# Mutating a minibinder against a YHS domain-containing protein

Target, a YHS domain-containing protein from Stappiaceae: MNIGRKFAVAAAFAIALMGQASADEVLYGKTLVNTLYSDEGVAIRGYDPVAYFTEGKPVKGSKEHHFDYKGATWVFASAHNRDLFAAHPEKYEPAYGGYCAFGAGNGYLVKTEPEAFTIVDGKLYLNYNVDVSKKFNADLHGRIALAEKNWPELKAKVSH

Starting binder: QKKISMALIFSLEEEEFKILRKVRDKIEKKGAGLEKFENEDELLSFYYKVYKNPKLAEKYGLSEEDYKKFKKVIRKLEKLSQ

The two are predicted to dock like this:
Amino acid sequence: MNIGRKFAVAAAFAIALMGQASADEVLYGKTLVNTLYSDEGVAIRGYDPVAYFTEGKPVKGSKEHHFDYKGATWVFASAHNRDLFAAHPEKYEPAYGGYCAFGAGNGYLVKTEPEAFTIVDGKLYLNYNVDVSKKFNADLHGRIALAEKNWPELKAKVSH
Amino acid sequence: QKKISMALIFSLEEEEFKILRKVRDKIEKKGAGLEKFENEDELLSFYYKVYKNPKLAEKYGLSEEDYKKFKKVIRKLEKLSQ
Repeated sequence: MNIGRKFAVAAAFAIALMGQASADEVLYGKTLVNTLYSDEGVAIRGYDPVAYFTEGKPVKGSKEHHFDYKGATWVFASAHNRDLFAAHPEKYEPAYGGYCAFGAGNGYLVKTEPEAFTIVDGKLYLNYNVDVSKKFNADLHGRIALAEKNWPELKAKVSH
Repeated sequence: QKKISMALIFSLEEEEFKILRKVRDKIEKKGAGLEKFENEDELLSFYYKVYKNPKLAEKYGLSEEDYKKFKKVIRKLEKLSQ
């Protein structure tokens, strides 16, 4: 066995290990290895998840009011909203990691837009855009059932 | 000129979704698990690459019948994007 062969095998093994370790350590917004849709570590495009419930509309948060949760930074329009989220994040976090709910029902993990939201039975659902949100709403419980069926497998793909 | 978007893909009928999902699953199974979900351009790029390259479709193990159906869906999406 020559030295070139040993070196090449070691290099390939090290590359594989680095790739695997990198995937395991990647935070939200860097790759598809996390369970939350985020951009550069900021969850759901920097929109306040609490404000969807309290104001019924998308409201931009500020990093002056932030909370780290599930590997991403969540931002809020007020300290009050941040504190509400911090106390009960499961109450305010969107379904399916903030990925498109219609997309999840069809086996896709894709981005969402802040304006494309629906609240049903106390849960926030985000969608690709307003037109897709309309399709989601047209068969709301059917679309949710599909997304619920698919989500465990989709979540497993993004957690790597 | 417009291009295929996820909004147009989401306009498809369920049977058309099944073909796109089947193609994606074949790609992922063959170790092309380099599929990106970070933005729609990466997903669409995979579909377009397979559409334009029959040898790539064969490499991923798509049957001739499945590839035919897939091309029909992509052509429909292209027409809708005009």

Structures and outcomes alike are computed rather than measured, with binding predicted from a model's rating of the interface.

## Round 1: Glu40 to Met, Tyr47 to Asn

How do these helix 3 mutations compare with the starting binder, the first template?

They score far below it. Binder Glu40 and Tyr47 hydrogen-bond to target Tyr128 and Tyr108, respectively. The variant has no reliable placement, perhaps because methionine lacks the carboxylate and asparagine the ring.

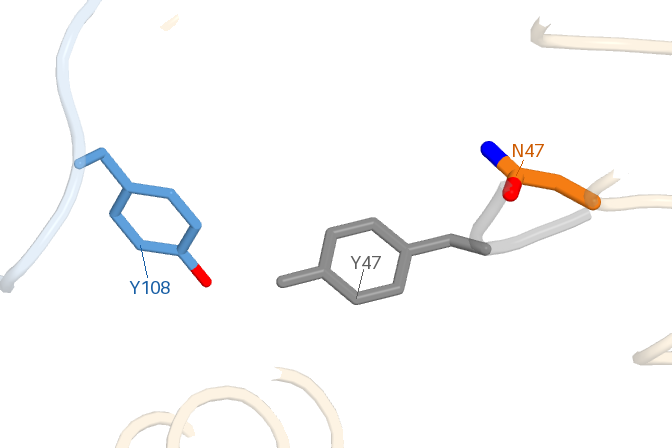
Tyr47 to Asn near target Tyr108, with the old side chain gray, the new orange and the target blue. Here and below, any dashes link polar atoms that lie close in one sampled model; the description keeps to bonds found in a majority of the models.

## Round 2: Arg24 to Val, Glu40 to Tyr

What follows from removing two binder charges?

The variant scores below the template and cannot be placed confidently. Arg24, in binder helix 2, hydrogen-bonds to the backbone of target Gly107. Valine's side chain cannot, though replacing Glu40 may also matter.

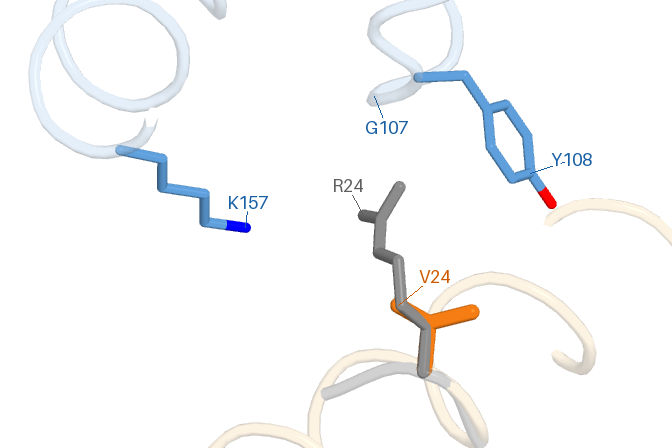
Arg24 to Val beside target Gly107, Tyr108 and Lys157.

## Round 3: Ala7 to Met, Leu20 to Pro, Glu38 to Asp

How do mutations across two helices and a loop fare?

Together they score far below the template, leaving the pose uncertain. Binder Ala7 rests against target Tyr128, while Leu20 and Glu38 only graze the target. Proline may disrupt helix 2.

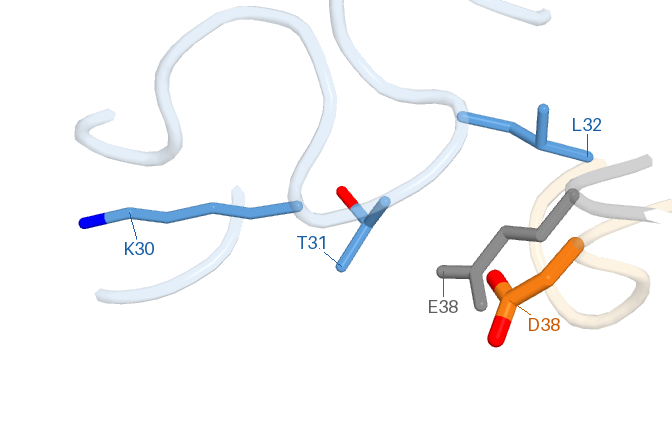
Glu38 to Asp near target Lys30, Thr31 and Leu32.

## Round 4: Phe10 to Ala, Leu20 to Phe

What if helix 1 gives up a ring and helix 2 gains one?

This design scores far below the template, with no dependable pose. Binder Phe10 lies against target Phe102, Gly103, Tyr108, Val110, Tyr128 and Val132, a largely hydrophobic patch that alanine probably cannot fill.

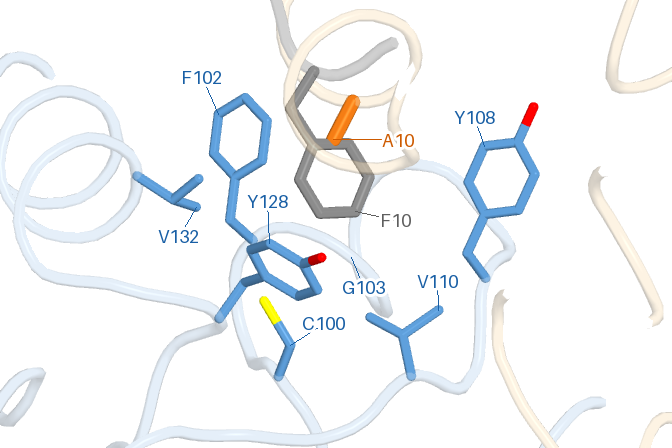
Phe10 to Ala among target Phe102, Val110, Tyr128 and Val132.

## Round 5: Met6 to Phe, Leu34 to Val, Glu38 to Phe

Where do these helix 1 and loop mutations land?

They score above the template and carry forward. Binder Phe6 keeps methionine's partners, target Tyr108, Val110 and Tyr128, which may suit a rigid ring. Neither new loop residue makes steady contact, but the pose shifts and binder Arg21 meets target Tyr108.

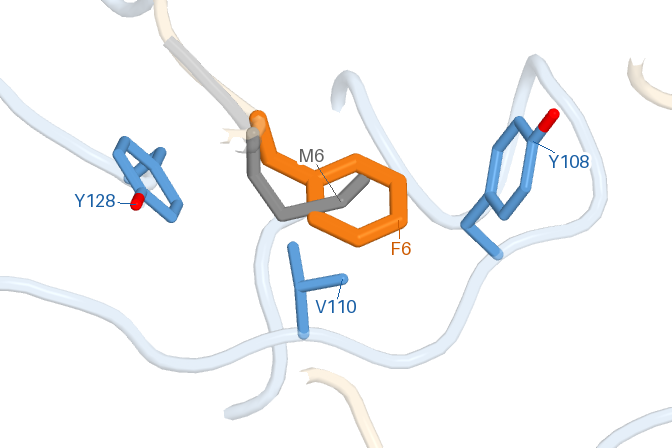
Met6 to Phe against target Tyr108, Val110 and Tyr128.

## Round 6: Glu28 to Lys, Lys30 to Glu, Glu42 to Arg

What does reversing three charges in helices 2 and 3 do?

The result scores below the template. Binder Glu28's salt bridge to target Lys157 gives way to a presumably repulsive pairing of lysines. Binder Arg42 reaches target Leu27, but binder Phe37 leaves target Leu109. Binder position 30 has no steady partner.

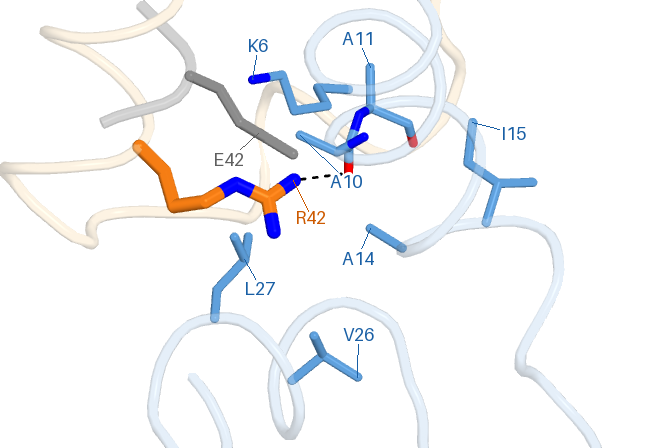
Glu42 to Arg near target Ile15 and Leu27.

## Round 7: Phe17 to Ala, Glu35 to Lys

How does a smaller helix 2 residue fare alongside a reversed loop charge?

The pair scores above the template and is kept. Binder position 17 gives up target Asn106 and Tyr108, and position 35 its faint touch on target Lys157. Those losses do not explain the gain, though a shift bringing binder Phe10 onto target Tyr108 might.

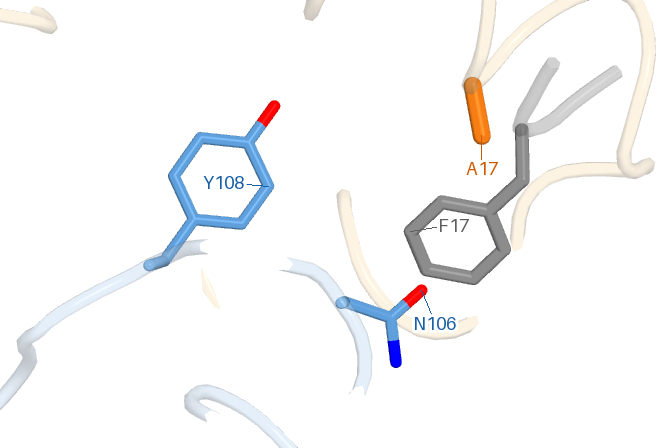
Phe17 to Ala beside target Asn106 and Tyr108.

## Round 8: Ala7 to Glu, Tyr47 to Trp

What comes of larger side chains in helices 1 and 3?

Scoring above the template, this variant replaces it. Binder Glu7 retains target Tyr128, adds Val132 and hydrogen-bonds to Asn129, despite the target's like-charged Asp131 nearby. Binder Trp47 settles against target Tyr108, which Tyr47 by now only brushes, while binder Phe10 leaves it. Either mutation's added reach could explain the gain.

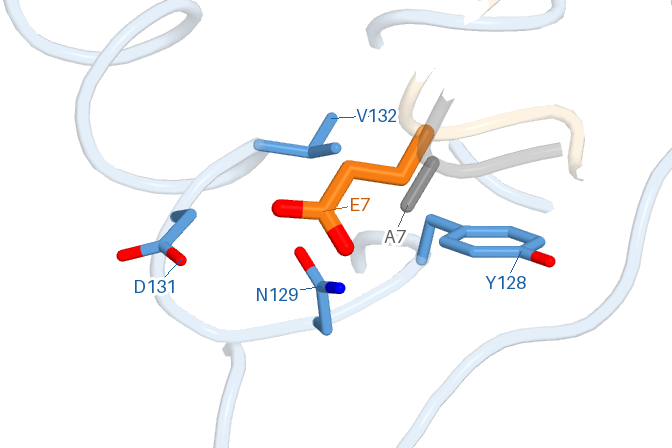
Ala7 to Glu with target Tyr128, Asn129, Asp131 and Val132.

## Round 9: Phe6 to Ile, Phe10 to Tyr

What happens when both helix 1 phenylalanines change?

The design scores far below the template and finds no convincing pose. Branched isoleucine may fit poorly between target Tyr108 and Tyr128, and tyrosine may push a hydroxyl into the hydrophobic patch around target Phe102.

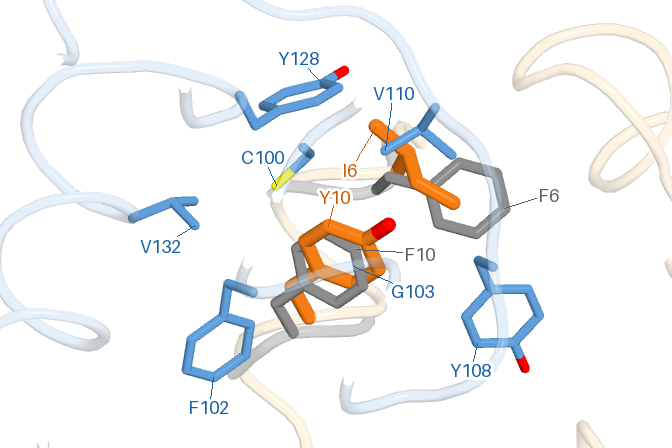
Phe6 to Ile and Phe10 to Tyr near target Phe102, Tyr108 and Tyr128.

## Round 10: Glu7 to Ser, Phe37 to Tyr

How do new hydroxyls in helix 1 and the loop compare?

They score below the template. Binder Ser7 loses target Asn129 and Val132, plausibly through shorter reach. Binder Tyr37 hydrogen-bonds to the backbone of target Leu109 but gives up phenylalanine's packing against target Lys157 and Val158.

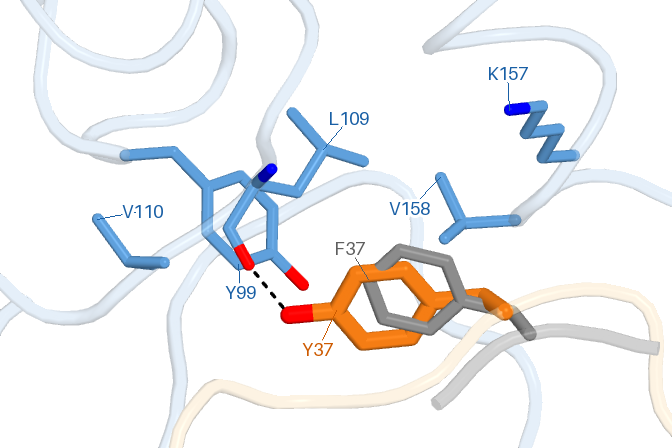
Phe37 to Tyr near target Leu109, Lys157 and Val158.

## Round 11: Ala17 to Asn, Glu40 to Tyr, Trp47 to Val

What if helix 2 gains an amide and helix 3 redistributes its bulk?

The combination scores far below the template. Binder Tyr40 trades target Val110 and Lys111, including a backbone hydrogen bond, for Tyr108 and Leu109. Binder Val47 seems too short to reach target Tyr108, and Asn17 merely skims target Asn106.

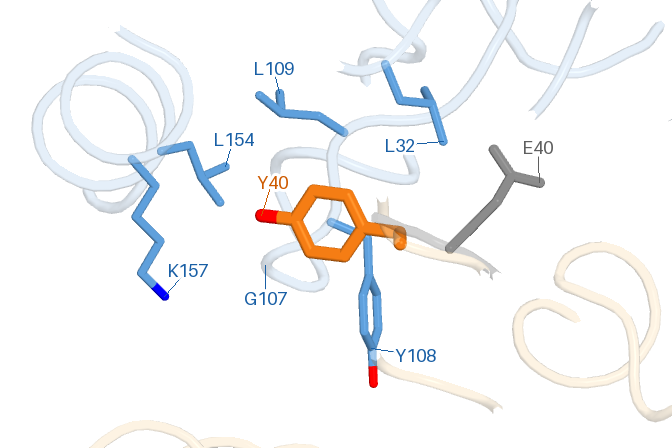
Glu40 to Tyr beside target Tyr108 and Leu109.

## Round 12: Glu7 to Ala, Arg24 to Ile, Phe37 to Tyr

Where does the loop tyrosine land when two charges also go?

This variant scores below the template. Binder Ala7 keeps only target Tyr128, Ile24 loses target Gly107 and Tyr108, and Tyr37 loses target Lys157. New hydrogen bonds, including binder Arg21's to the target Gly107 backbone, apparently do not compensate.

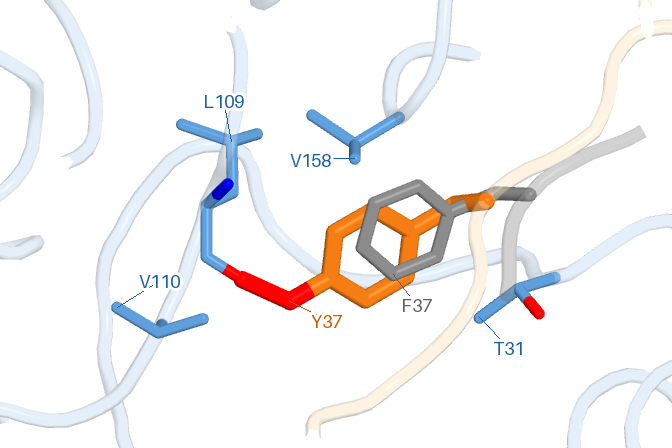
Phe37 to Tyr with target Leu109 and Val158.

## Round 13: Phe10 to Ile, Ser11 to Trp

What if the aromatic group sits one position further along helix 1?

The score falls far below the template's, and the pose is unresolved. Isoleucine probably covers the target's Phe102 patch less well, while tryptophan adds bulk where binder Ser11 grazes target Lys135.

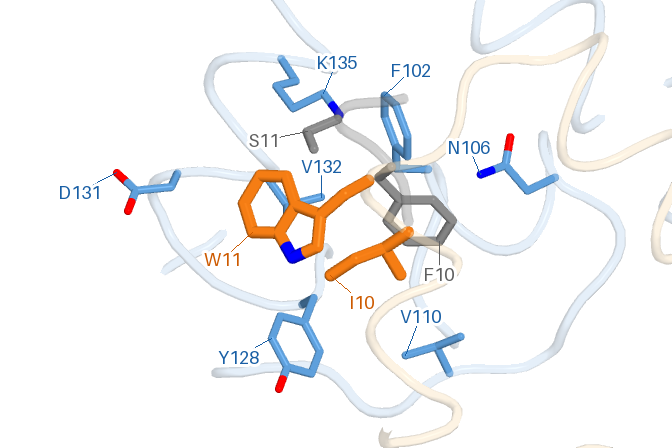
Phe10 to Ile and Ser11 to Trp near target Phe102, Val132 and Lys135.

## Round 14: Phe6 to Val, Arg21 to Gln

How do shorter residues in helices 1 and 2 fare?

They score far below the template, without a trustworthy placement. Both original binder residues lean on target Tyr108, so shortening them may uncover that ring.

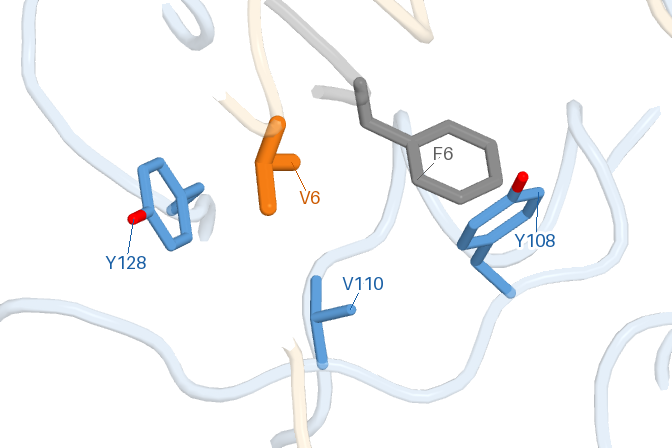
Phe6 to Val beside target Tyr108, Val110 and Tyr128.

## Round 15: Arg21 to Trp, Val34 to Tyr, Glu40 to Tyr

What do three more aromatic residues bring?

The variant scores far below the template and sits differently. Binder Trp21 meets target Tyr108 and Val110, Tyr40 keeps the bond to target Lys111 and adds packing, and Tyr34 has no steady partner. These contacts do not explain the drop.

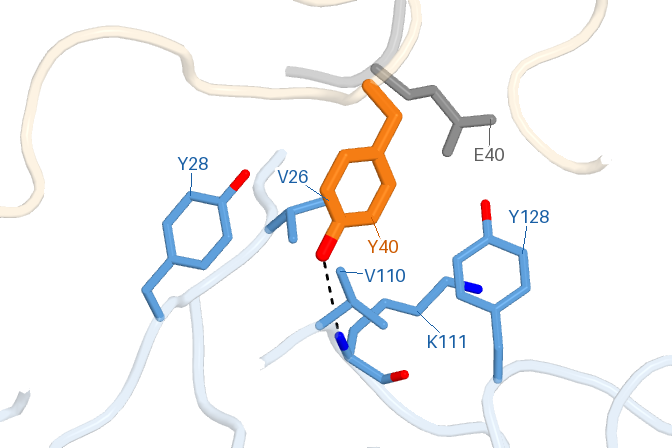
Glu40 to Tyr among target Val26, Val110, Lys111 and Tyr128.

## Round 16: Phe10 to Leu, Phe37 to Asp

How do an aliphatic residue and an acid compare with two rings?

They score far below the template. Binder Leu10 keeps target Phe102 and Val132 and gains Tyr128, but loses Gly103, Asn106 and Val110. Binder Asp37 abandons target Leu109 and Val158, nonpolar partners likely ill-suited to a charge.

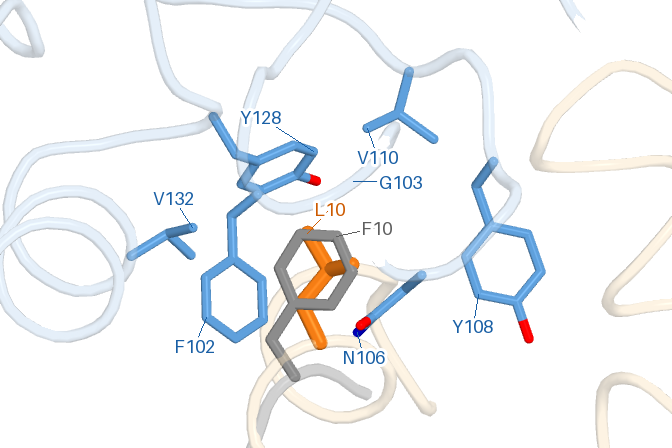
Phe10 to Leu among target Phe102, Val110, Tyr128 and Val132.

## Round 17: Leu20 to Tyr, Arg24 to Glu, Val34 to Ile

What does a helix 2 charge reversal do alongside two larger residues?

The design scores far below the template. Binder Glu24 hydrogen-bonds to target Tyr108 in place of Gly107, while Tyr20 and Ile34 add little contact. The pose shifts, perhaps at a cost: binder Arg21 leaves target Tyr108, and binder Phe37 leaves target Leu109 and Lys157.

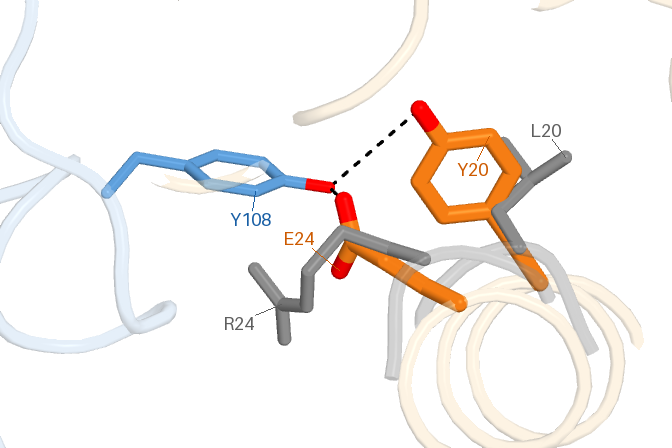
Arg24 to Glu and Leu20 to Tyr near target Tyr108.

## What this target wants from a binder

The best design, from round 8, scores far above the start: QKKISFELIFSLEEEEAKILRKVRDKIEKKGAGVKKFFNEDELLSFWYKVYKNPKLAEKYGLSEEDYKKFKKVIRKLEKLSQ

It carries Met6 to Phe, Ala7 to Glu, Phe17 to Ala, Leu34 to Val, Glu35 to Lys, Glu38 to Phe and Tyr47 to Trp.

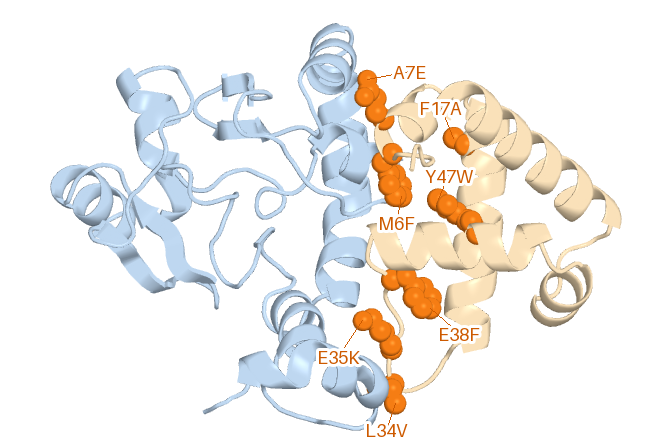
The final complex, with the target pale blue, the binder pale orange and mutated side chains as orange spheres.

No mutation is tested alone, so individual preferences are inferred. The predictions favor binder aromatics on the target's nonpolar surfaces: Phe6 against target Tyr108, Val110 and Tyr128, Phe10 against target Phe102 and Val132, and Phe37 against target Leu109 and Val158. Binder Arg21, Leu43 and Trp47 further cover target Tyr108, while position 17 can be small.

They also favor long polar side chains: binder Glu7 reaching target Asn129, Arg24 and Glu40 bonding to the target backbone at Gly107 and Lys111, and Glu28 pairing with target Lys157.

On the binder, the predictions disfavor replacing Phe10 or Phe37, even with tyrosine, along with β-branched residues at 6, small residues at 47, tyrosine at 40, reversed charges at 24 or 28, and proline within helix 2.